# Nanobody design review: TssQ family lipoprotein

The target was a TssQ family T6SS-associated lipoprotein from Betaproteobacteria.

Target sequence: MTACATPIMRDAGLDRFALRKAEKDLSLGIRAYEDGDYRNSTRLLQSALAAELFLTSDKVAAHKYLAFMYCAQSREKACRDEFRKVLDLNPDFQLTPAESGHPSWGPVFKSLK

Starting nanobody, numbered sequentially along the chain: QVQLVESGGGLVQAEGSLRLSCLVSGDIFGIIIWGWYRQAPGKQREFVARILAAGHISYADSVRGRFTISKDNSKKTLYLQMGSLQPEDTAVYYCRLDDDGEYWGQGTQVTVSS

In silico complex, binder last:
């Protein structure tokens, strides 16, 4: 699976298309988050995950930003579920100091460690 | 349109360092992916490193800790600082950008002698 997704895919068709779509949706989703467009950010990040991001660090990023938005919208159960997925993928994951201090999601993430 | 020119390749001994540059001509406003790929003789092209929105950076496991990707928007240049180079890093290195289309440079050769 990995070999089909990585070096030759730009010329190989469907697998390359899915990988490029996942990368693009992740980047656009993060941009939308930074712009405060939570509806589009959520949609794009979910699309990236459904298109099967290749790198674990990318999957972690997608789930982290979903958690941030769910917590910011007072959807604590959804937020907690996304942070759980982050820790399932990388048990040693840590929020940055700036992220940890945020009142909407910092305490939620800390409660899961 | 966007055009890409890689430079900085060459011959280097194992454990050496190189810095690759990718100069971008054109408007970079819409670019959402900045990346490096490589292709060794007889092998498939493989991902090396990329920068996404908000500065989210990813590396292939094979280069993590040895390579550093960065960019300078004022110079319209993407960089790859390669340290602790090994013969297995020998390849043609390509920069890649993505916005509403995908753009690739022509590549620059890196050769690491043992």
């Amino acid at each position: 699976m990995t070999a089909c997704a990585t070096p030759i895919m730009r010329d190989a068709g469907l697998d390359r298309f899915a990988l490029r779509k996942a990368e693009k949706d992740l980047s656009l989703g993060i941009r939308a988050y930074e712009d405060g467009d939570y509806r589009n950010s959520t949609r794009l990040l979910q699309s990236a995950l459904a298109a099967e991001l290749f790198l674990t660090s990318d999957k972690v990023a997608a789930h982290k930003y979903l958690a941030f938005m769910y917590c910011a919208q007072s959807r604590e159960k959804a937020c907690r579920d996304e942070f759980r997925k982050v820790l399932d993928l990388n048990p040693d994951f840590q929020l940055t100091p700036a992220e940890s201090g945020h009142p909407s999601w910092g305490p939620v993430f800390k409660s899961l460690k | 349109q966007v055009q890409l020119v890689e430079s900085g390749g060459g011959l280097v001994q194992a454990e050496g360092s190189l810095r690759l540059s990718c100069l971008v001509s054109g408007d970079i406003f819409g670019i959402i992916i900045w990346g490096w790929y490589r292709q060794a003789p007889g092998k498939q092209r493989e991902f090396v490193a990329r920068i996404l929105a908000a500065g989210h950076i990813s590396y292939a496991d094979s280069v993590r800790g040895r390579f550093t990707i960065s960019k300078d928007n004022s110079k319209k240049t993407l960089y790859l600082q390669m340290g602790s180079l090994q013969p297995e890093d020998t390849a043609v290195y390509y920069c890649r950008l993505d916005d509403d289309g995908e753009y690739w440079g022509q590549g620059t050769q890196v050769t690491v002698s043992s």

All structures and binding effects described here were predicted by computation, and none was measured.

## CDR2 and the helical face

The first mutant combined R50Y and L52R in the nanobody's CDR2 with D99Y in CDR3, and was predicted to weaken binding greatly. It had no reliable pose, so the starting design remained the template. R50 had formed salt bridges with target E23 and D58, which tyrosine cannot do, while L52 had packed against target L26 and S27. Lost charge pairing and a new charge beside a hydrophobic residue were both plausible costs.

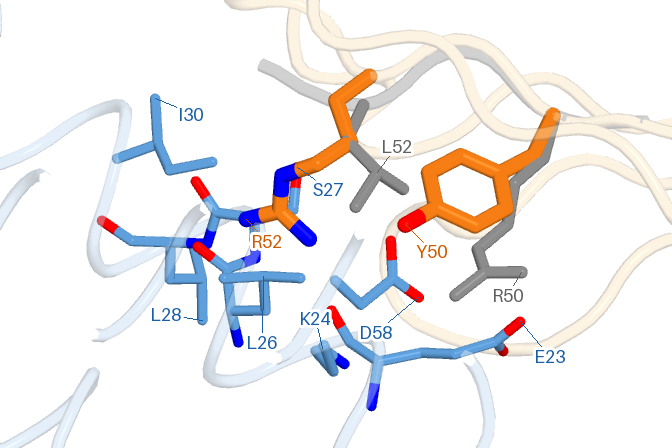
L52R and R50Y, laid onto the earlier pose near target E23, L26, S27 and D58, with old side chains gray, new ones orange and target residues blue. Dashes in these pictures mark polar contacts in a single prediction; some don't hold up in repeat predictions, and the text doesn't count them.

With R50K and A53V, both in CDR2, the modelled interaction got stronger, and this mutant became the template. Lysine kept the salt bridges to target E23 and D58. Valine retained the backbone hydrogen bond to target S27 and the packing on S27 and R31, but lost target I30. As the pose shifted, binder A54 moved from target E34 onto I30 and R31. The loop may have seated better, though neither mutation could be credited alone.

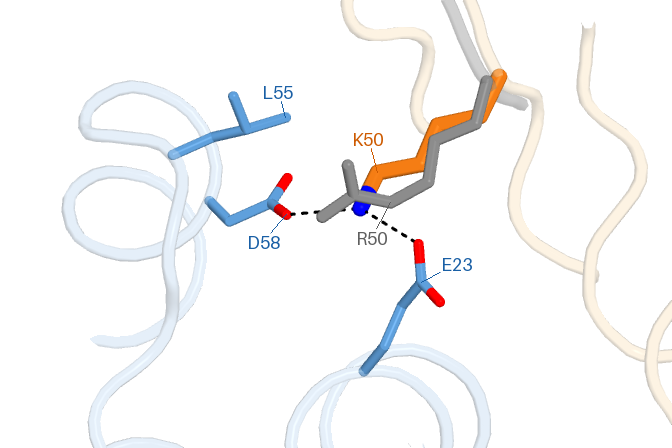
R50K with target E23, L55 and D58.

Introducing I33F in CDR1, V53Q in CDR2 and G101V in CDR3 was predicted to weaken binding sharply. No dependable pose emerged. I33 had rested on target E23 and K24, and V53 on target S27 and R31, so the larger replacements may have crowded the helix. G101 had only grazed target R20.

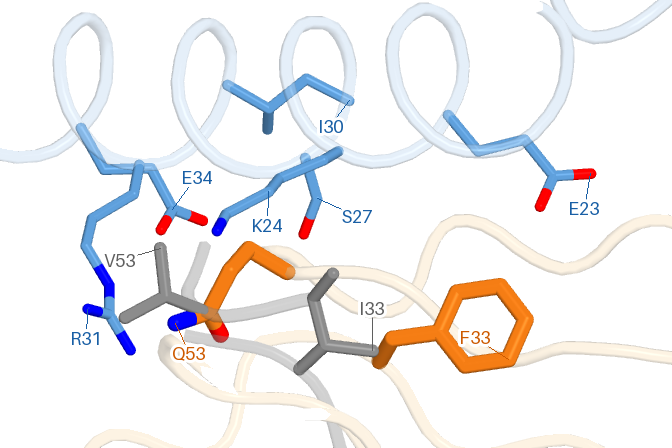
V53Q and I33F with target E23, K24, S27 and R31.

L52Y, paired with R96K in CDR3, left predicted binding about the same, and the template was kept. Tyrosine preserved the packing on target L26 and S27, extended it to E23 and D58, and hydrogen-bonded to D58. Position 96 gave up a salt bridge with target E23, escaped the like charges of target R16 and R20, and hydrogen-bonded to the target F17 backbone. Framework residues Y37 and R45 also reached F17, but binder I32, I33 and K50 each lost some packing. Gains and losses apparently cancelled.

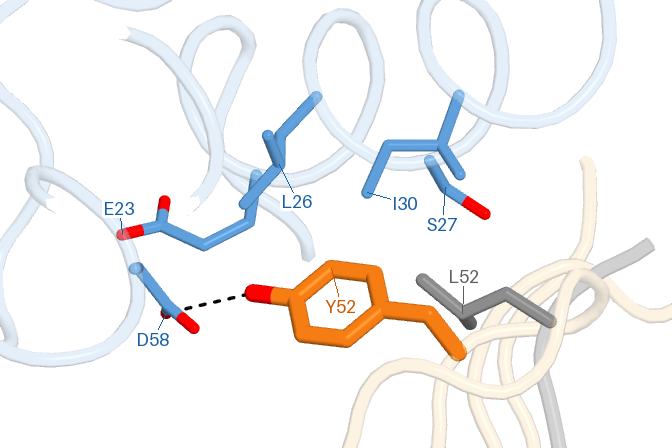
L52Y with target E23, L26, S27 and D58.

## CDR1, CDR3 and the basic patch

The modelled interaction got much weaker with I32T in CDR1 and E102Q in CDR3, and the mutant could not be placed reliably. I32 had packed on target K24 and L28, with its backbone bonded to target S27. Smaller, polar threonine would probably cover that surface less well. Glutamine also removed the charge behind E102's salt bridge with target R16, although the two effects were not separated.

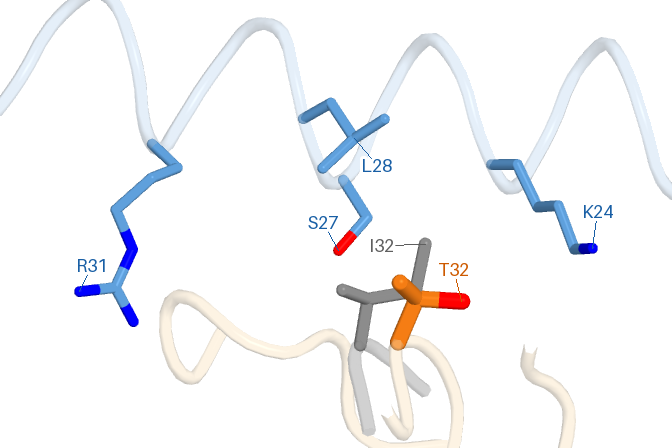
I32T with target K24, S27, L28 and R31.

Next came D100E and G101P in CDR3, which were predicted to weaken binding severely. The original residues had only brushed target K24 and R20, respectively, so direct contacts did not explain why the pose became uncertain. Replacing flexible glycine with proline may have distorted the loop.

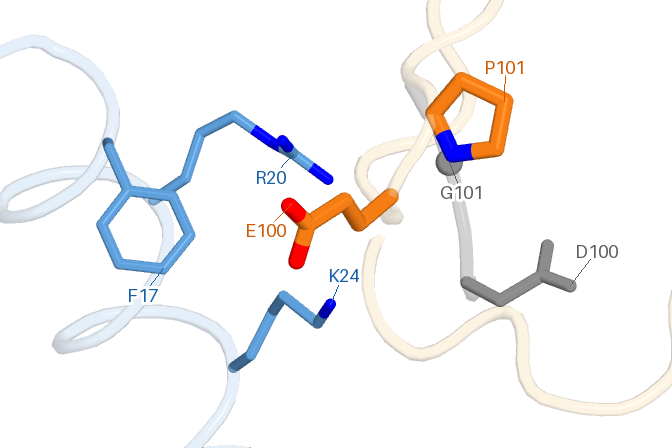
D100E and G101P, laid onto the earlier pose near target F17, R20 and K24.

G30S in CDR1 together with E102I was predicted to strengthen binding, and both were carried forward. Position 30 made no stable target contact before or after. Isoleucine still packed on target R20 but gave up the salt bridge to target R16. In the shifted pose, binder R96 lost both its unfavorable proximity to R16 and its salt bridge with target E23, and binder K50 stopped packing on E23. These contacts offered no clear reason for the gain.

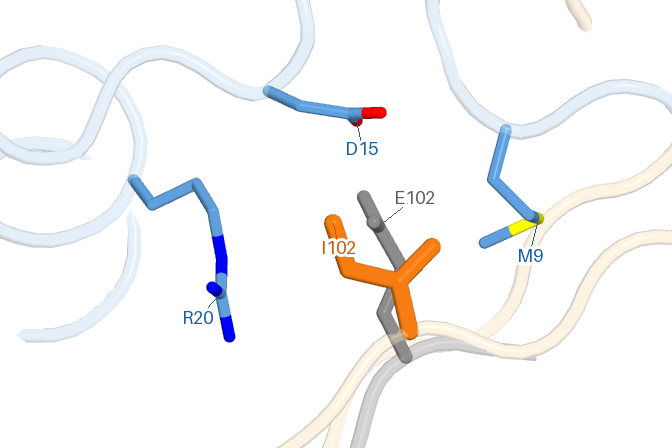
E102I near target M9, D15 and R20, with the old binder laid onto the new pose.

## Side chains facing the helices

Combining L52Y with H56F in CDR2 made the modelled interaction far weaker, leaving no trustworthy pose. H56 had packed on target I30 and A61 while hydrogen-bonding to target D58. Phenylalanine offers a ring but cannot make that bond. Since Y52 had been tolerated earlier, suspicion fell on H56F or on crowding between the two new rings.

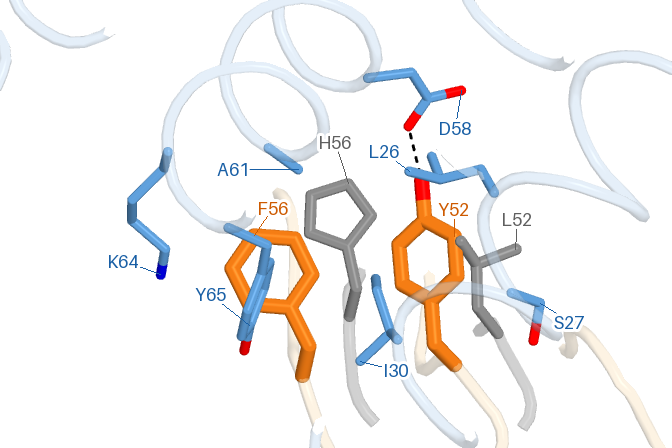
H56F and L52Y with target L26, I30, D58 and A61.

For I33V with the CDR2 mutation A54I, the prediction was much weaker binding. No convincing pose was found. Valine shortened a side chain that had packed on target E23 and K24, while isoleucine added branched bulk where alanine already touched target I30. Either could have spoiled a close fit.

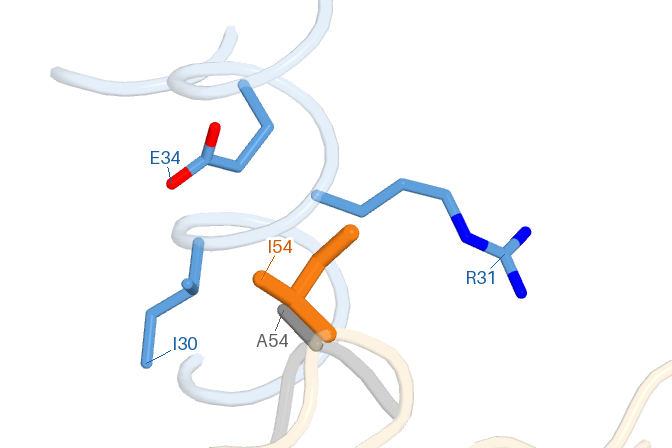
A54I with target I30, R31 and E34.

A mutant carrying I33L, L52I and the CDR2 mutation S58R was predicted to weaken binding markedly, and its placement was uncertain. The isomer swaps preserved hydrophobicity but changed the shapes presented to target E23 and K24 (position 33) and target L26 and S27 (position 52). Binder S58 had hydrogen-bonded to target S57 and D58. Although arginine complements aspartate in charge, it may have been too long for that spot.

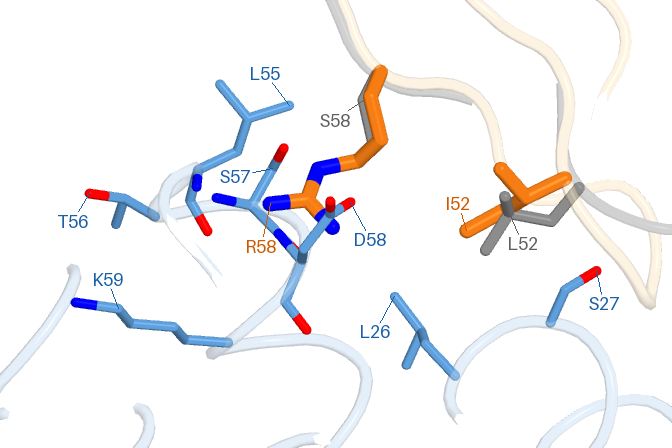
S58R and L52I, laid onto the earlier pose near target L26, S27, S57 and D58.

When I32E was joined by D100W, the modelled interaction got substantially weaker and no pose was well defined. Glutamate might in principle pair with target K24, but it put a charge where isoleucine had also covered target L28. Tryptophan, meanwhile, replaced a small acid lying just within reach of target R20 and K24, a basic setting that probably suited aspartate better.

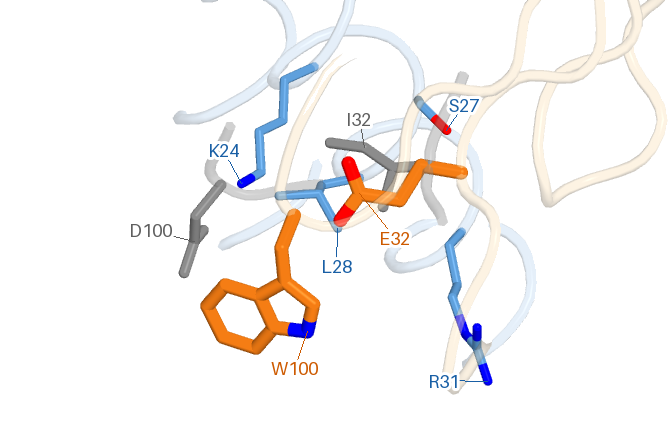
I32E and D100W with target K24, S27, L28 and R31.

## The acidic pair and the CDR3 flank

I33F, K50R and I102E together were predicted to weaken binding considerably, with no reliable pose. The latter two restored starting residues that had formed salt bridges, R50 with target E23 and D58, and E102 with target R16. Phenylalanine may again have been too bulky against target E23 and K24, but the reversions could also have contributed.

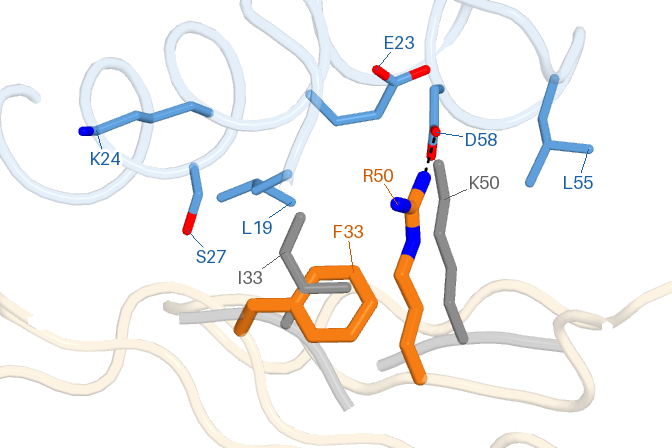
K50R and I33F with target E23, K24 and D58.

With K50W, G101Q and I102W, the modelled interaction became far weaker. In a shifted pose, W50 packed on target E23 but lacked lysine's salt bridges to E23 and D58. Q101 made no lasting contact, and W102 left target R20 for target M9 and L19. The new hydrophobic packing probably did not make up for leaving the acidic pair without its partner.

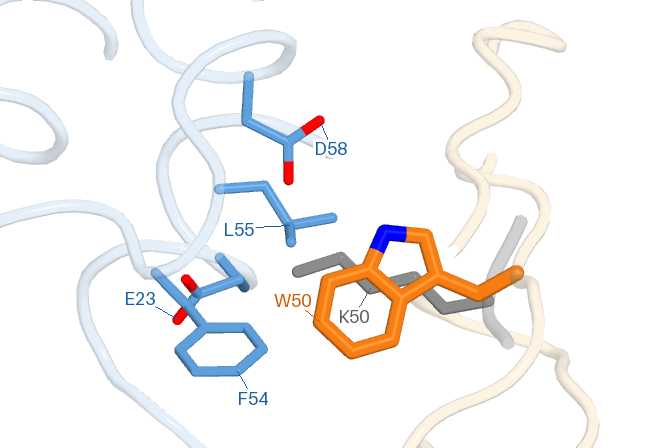
K50W with target E23, F54, L55 and D58.

G101V plus I102E produced essentially no change in predicted binding and was not adopted. Valine, like glycine, scarcely reached target R20. Glutamate packed on R20 and restored the salt bridge to target R16. Binder K50 regained its packing on target E23, and binder R96 regained both its E23 salt bridge and its like-charge approach to R16. Position 102 thus seemed to accept either an acid or isoleucine, suggesting that G30S had mattered in the earlier gain.

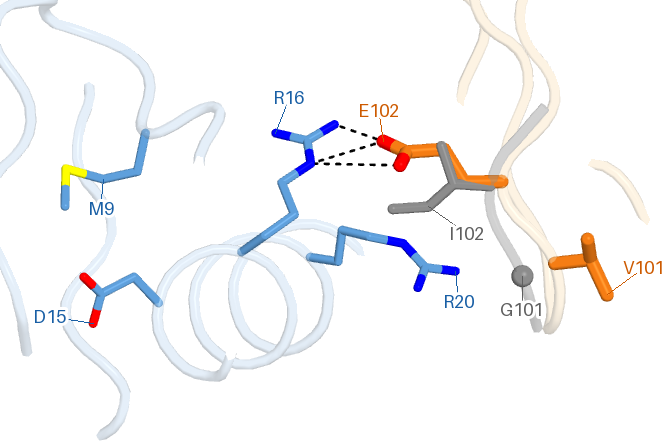
I102E and G101V with target M9, D15, R16 and R20.

The pair S58I and R96D was predicted to weaken binding heavily and gave no credible pose. Isoleucine lacks the hydroxyl with which serine had bonded to target S57 and D58. Aspartate at 96 should have relieved repulsion from target R20, but it may have introduced repulsion from target E23, which arginine had reached in other poses.

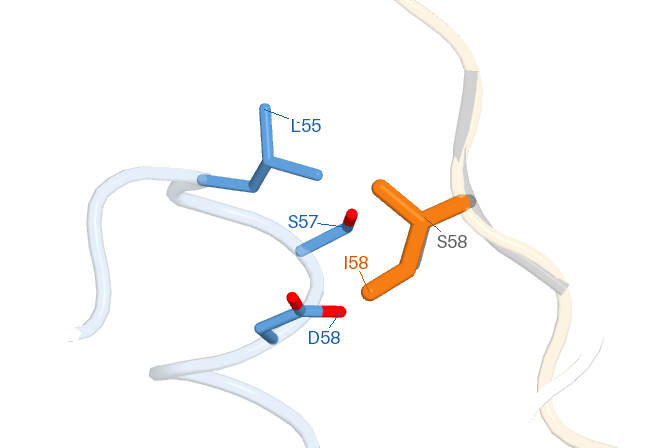
S58I, laid onto the earlier pose near target L55, S57 and D58.

## The CDR2 tip and its neighbors

After V53Y, A54K and I102L, the modelled interaction was much weaker. Y53 kept the backbone hydrogen bond to target S27 and the packing on target R31, but no longer packed on S27. K54 left target I30 and lay against target E34 without forming a salt bridge, while L102 stayed on target R20. Binder S30, R96 and D98 gained polar contacts with target R31, E23 and R20, respectively. A poorer fit of the enlarged CDR2 tip may have outweighed them.

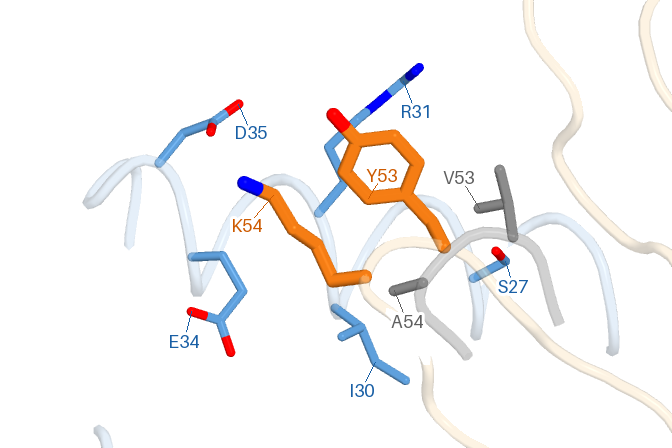
V53Y and A54K with target S27, I30, R31 and E34.

The reversions S30G and K50R were predicted to weaken binding by a wide margin. The pose shifted, yet arginine kept the salt bridges to target E23 and D58 and added packing on E23. Neither residue at position 30 held a steady contact. The contacts therefore did not account for the loss, although it fitted the earlier gains by mutants containing K50 and S30.

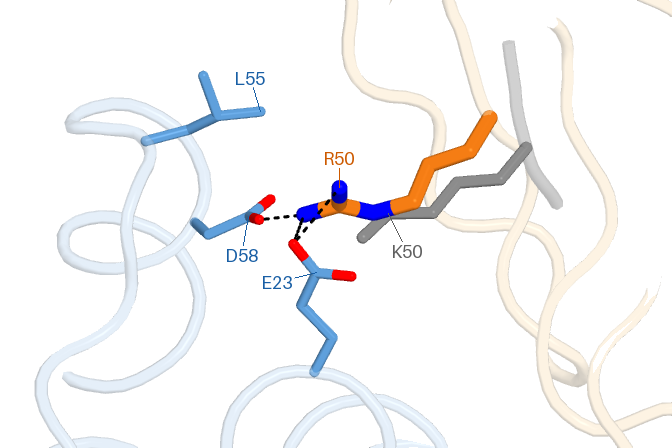
K50R with target E23, L55 and D58.

I32L, L52Y and V53D in combination made the modelled interaction stronger, and all three entered the template. Leucine kept the contacts with target K24 and L28 and the backbone bond to target S27, and also packed on S27. Tyrosine stayed on target L26 and S27 while adding packing and a hydrogen bond to target D58. Aspartate exchanged valine's contacts for a salt bridge and a backbone hydrogen bond with target R31.

The pose shifted, bringing binder Y37 and R45 onto target F17 and letting binder H56 bond to the target S57 backbone. Binder K50 lost its salt bridge to target E23, and binder R96 and I102 moved away from target R20. Because Y52 had not brought a gain in other combinations, the benefit probably depended on its partners.

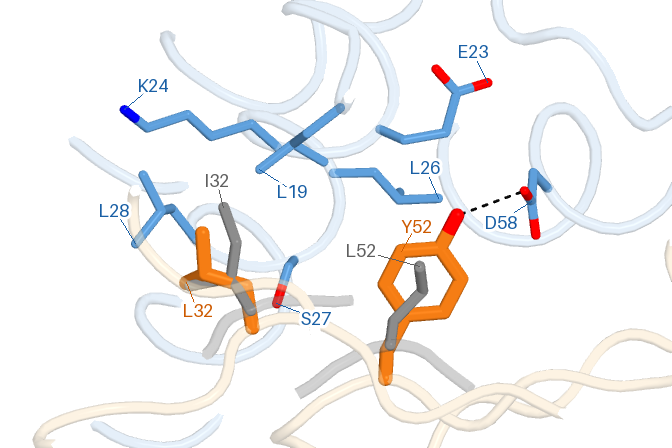
I32L and L52Y with target K24, L26, S27, L28 and D58.

A54D with the CDR3 mutation D98V was predicted to weaken binding drastically, leaving the pose unresolved. A54 had packed on target I30 and R31, and aspartate may have been too polar beside I30 or too close to the charges of binder D53 and target E34. D98 had packed on target L19, a contact that did not explain why valine would fare worse.

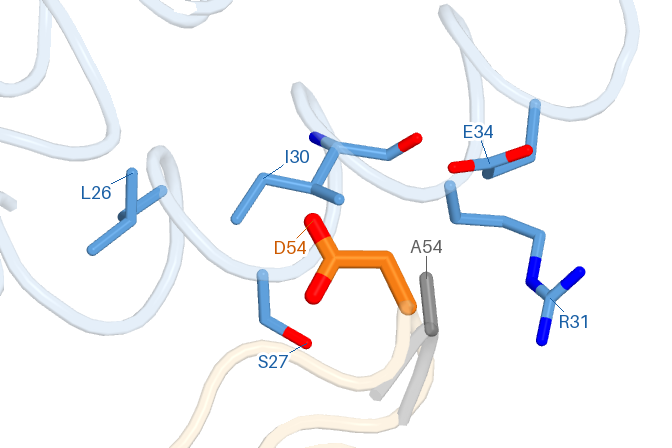
A54D, laid onto the earlier pose near target I30, R31 and E34.

## What the target asks of a binder

The best design carried G30S, I32L, R50K, L52Y, A53D and E102I relative to the start. It was predicted to bind far more strongly than the starting nanobody, with a confidently modelled interface.

Final nanobody sequence: QVQLVESGGGLVQAEGSLRLSCLVSGDIFSILIWGWYRQAPGKQREFVAKIYDAGHISYADSVRGRFTISKDNSKKTLYLQMGSLQPEDTAVYYCRLDDDGIYWGQGTQVTVSS

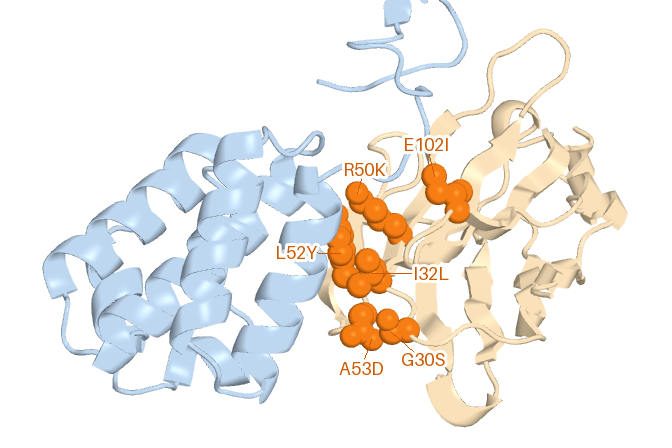
The final complex, with the target pale blue, the binder pale orange and side chains that differ from the start as orange spheres.

The predictions favored a polar cluster around target D58: lysine at binder position 50 for the salt bridge, with Y52, H56 and S58 supplying hydrogen bonds. Along the neighboring helix, they favored aliphatic side chains, with binder L32 on target K24, S27 and L28, and binder I33 on target E23. At the CDR2 tip, the preferred pairing was an acid at 53 facing target R31 and a small alanine at 54 against target I30. Serine at binder position 30 was worth keeping despite its lack of a steady contact.

The target's loops added a second surface. Target F17 was covered by binder Y37, R45, R96 and W104, target A18 and L19 by binder I102, and target L55 by binder F47. Binder D98 also packed on L19, and binder D100 paired with target K24.

The predictions disfavored mutants with polar residues at binder position 32, any tested replacement at 33, aromatics at 50, larger residues at 54, or the loss of H56 or S58. Because every mutant combined several mutations, these preferences were inferences from combinations and remained untested one at a time.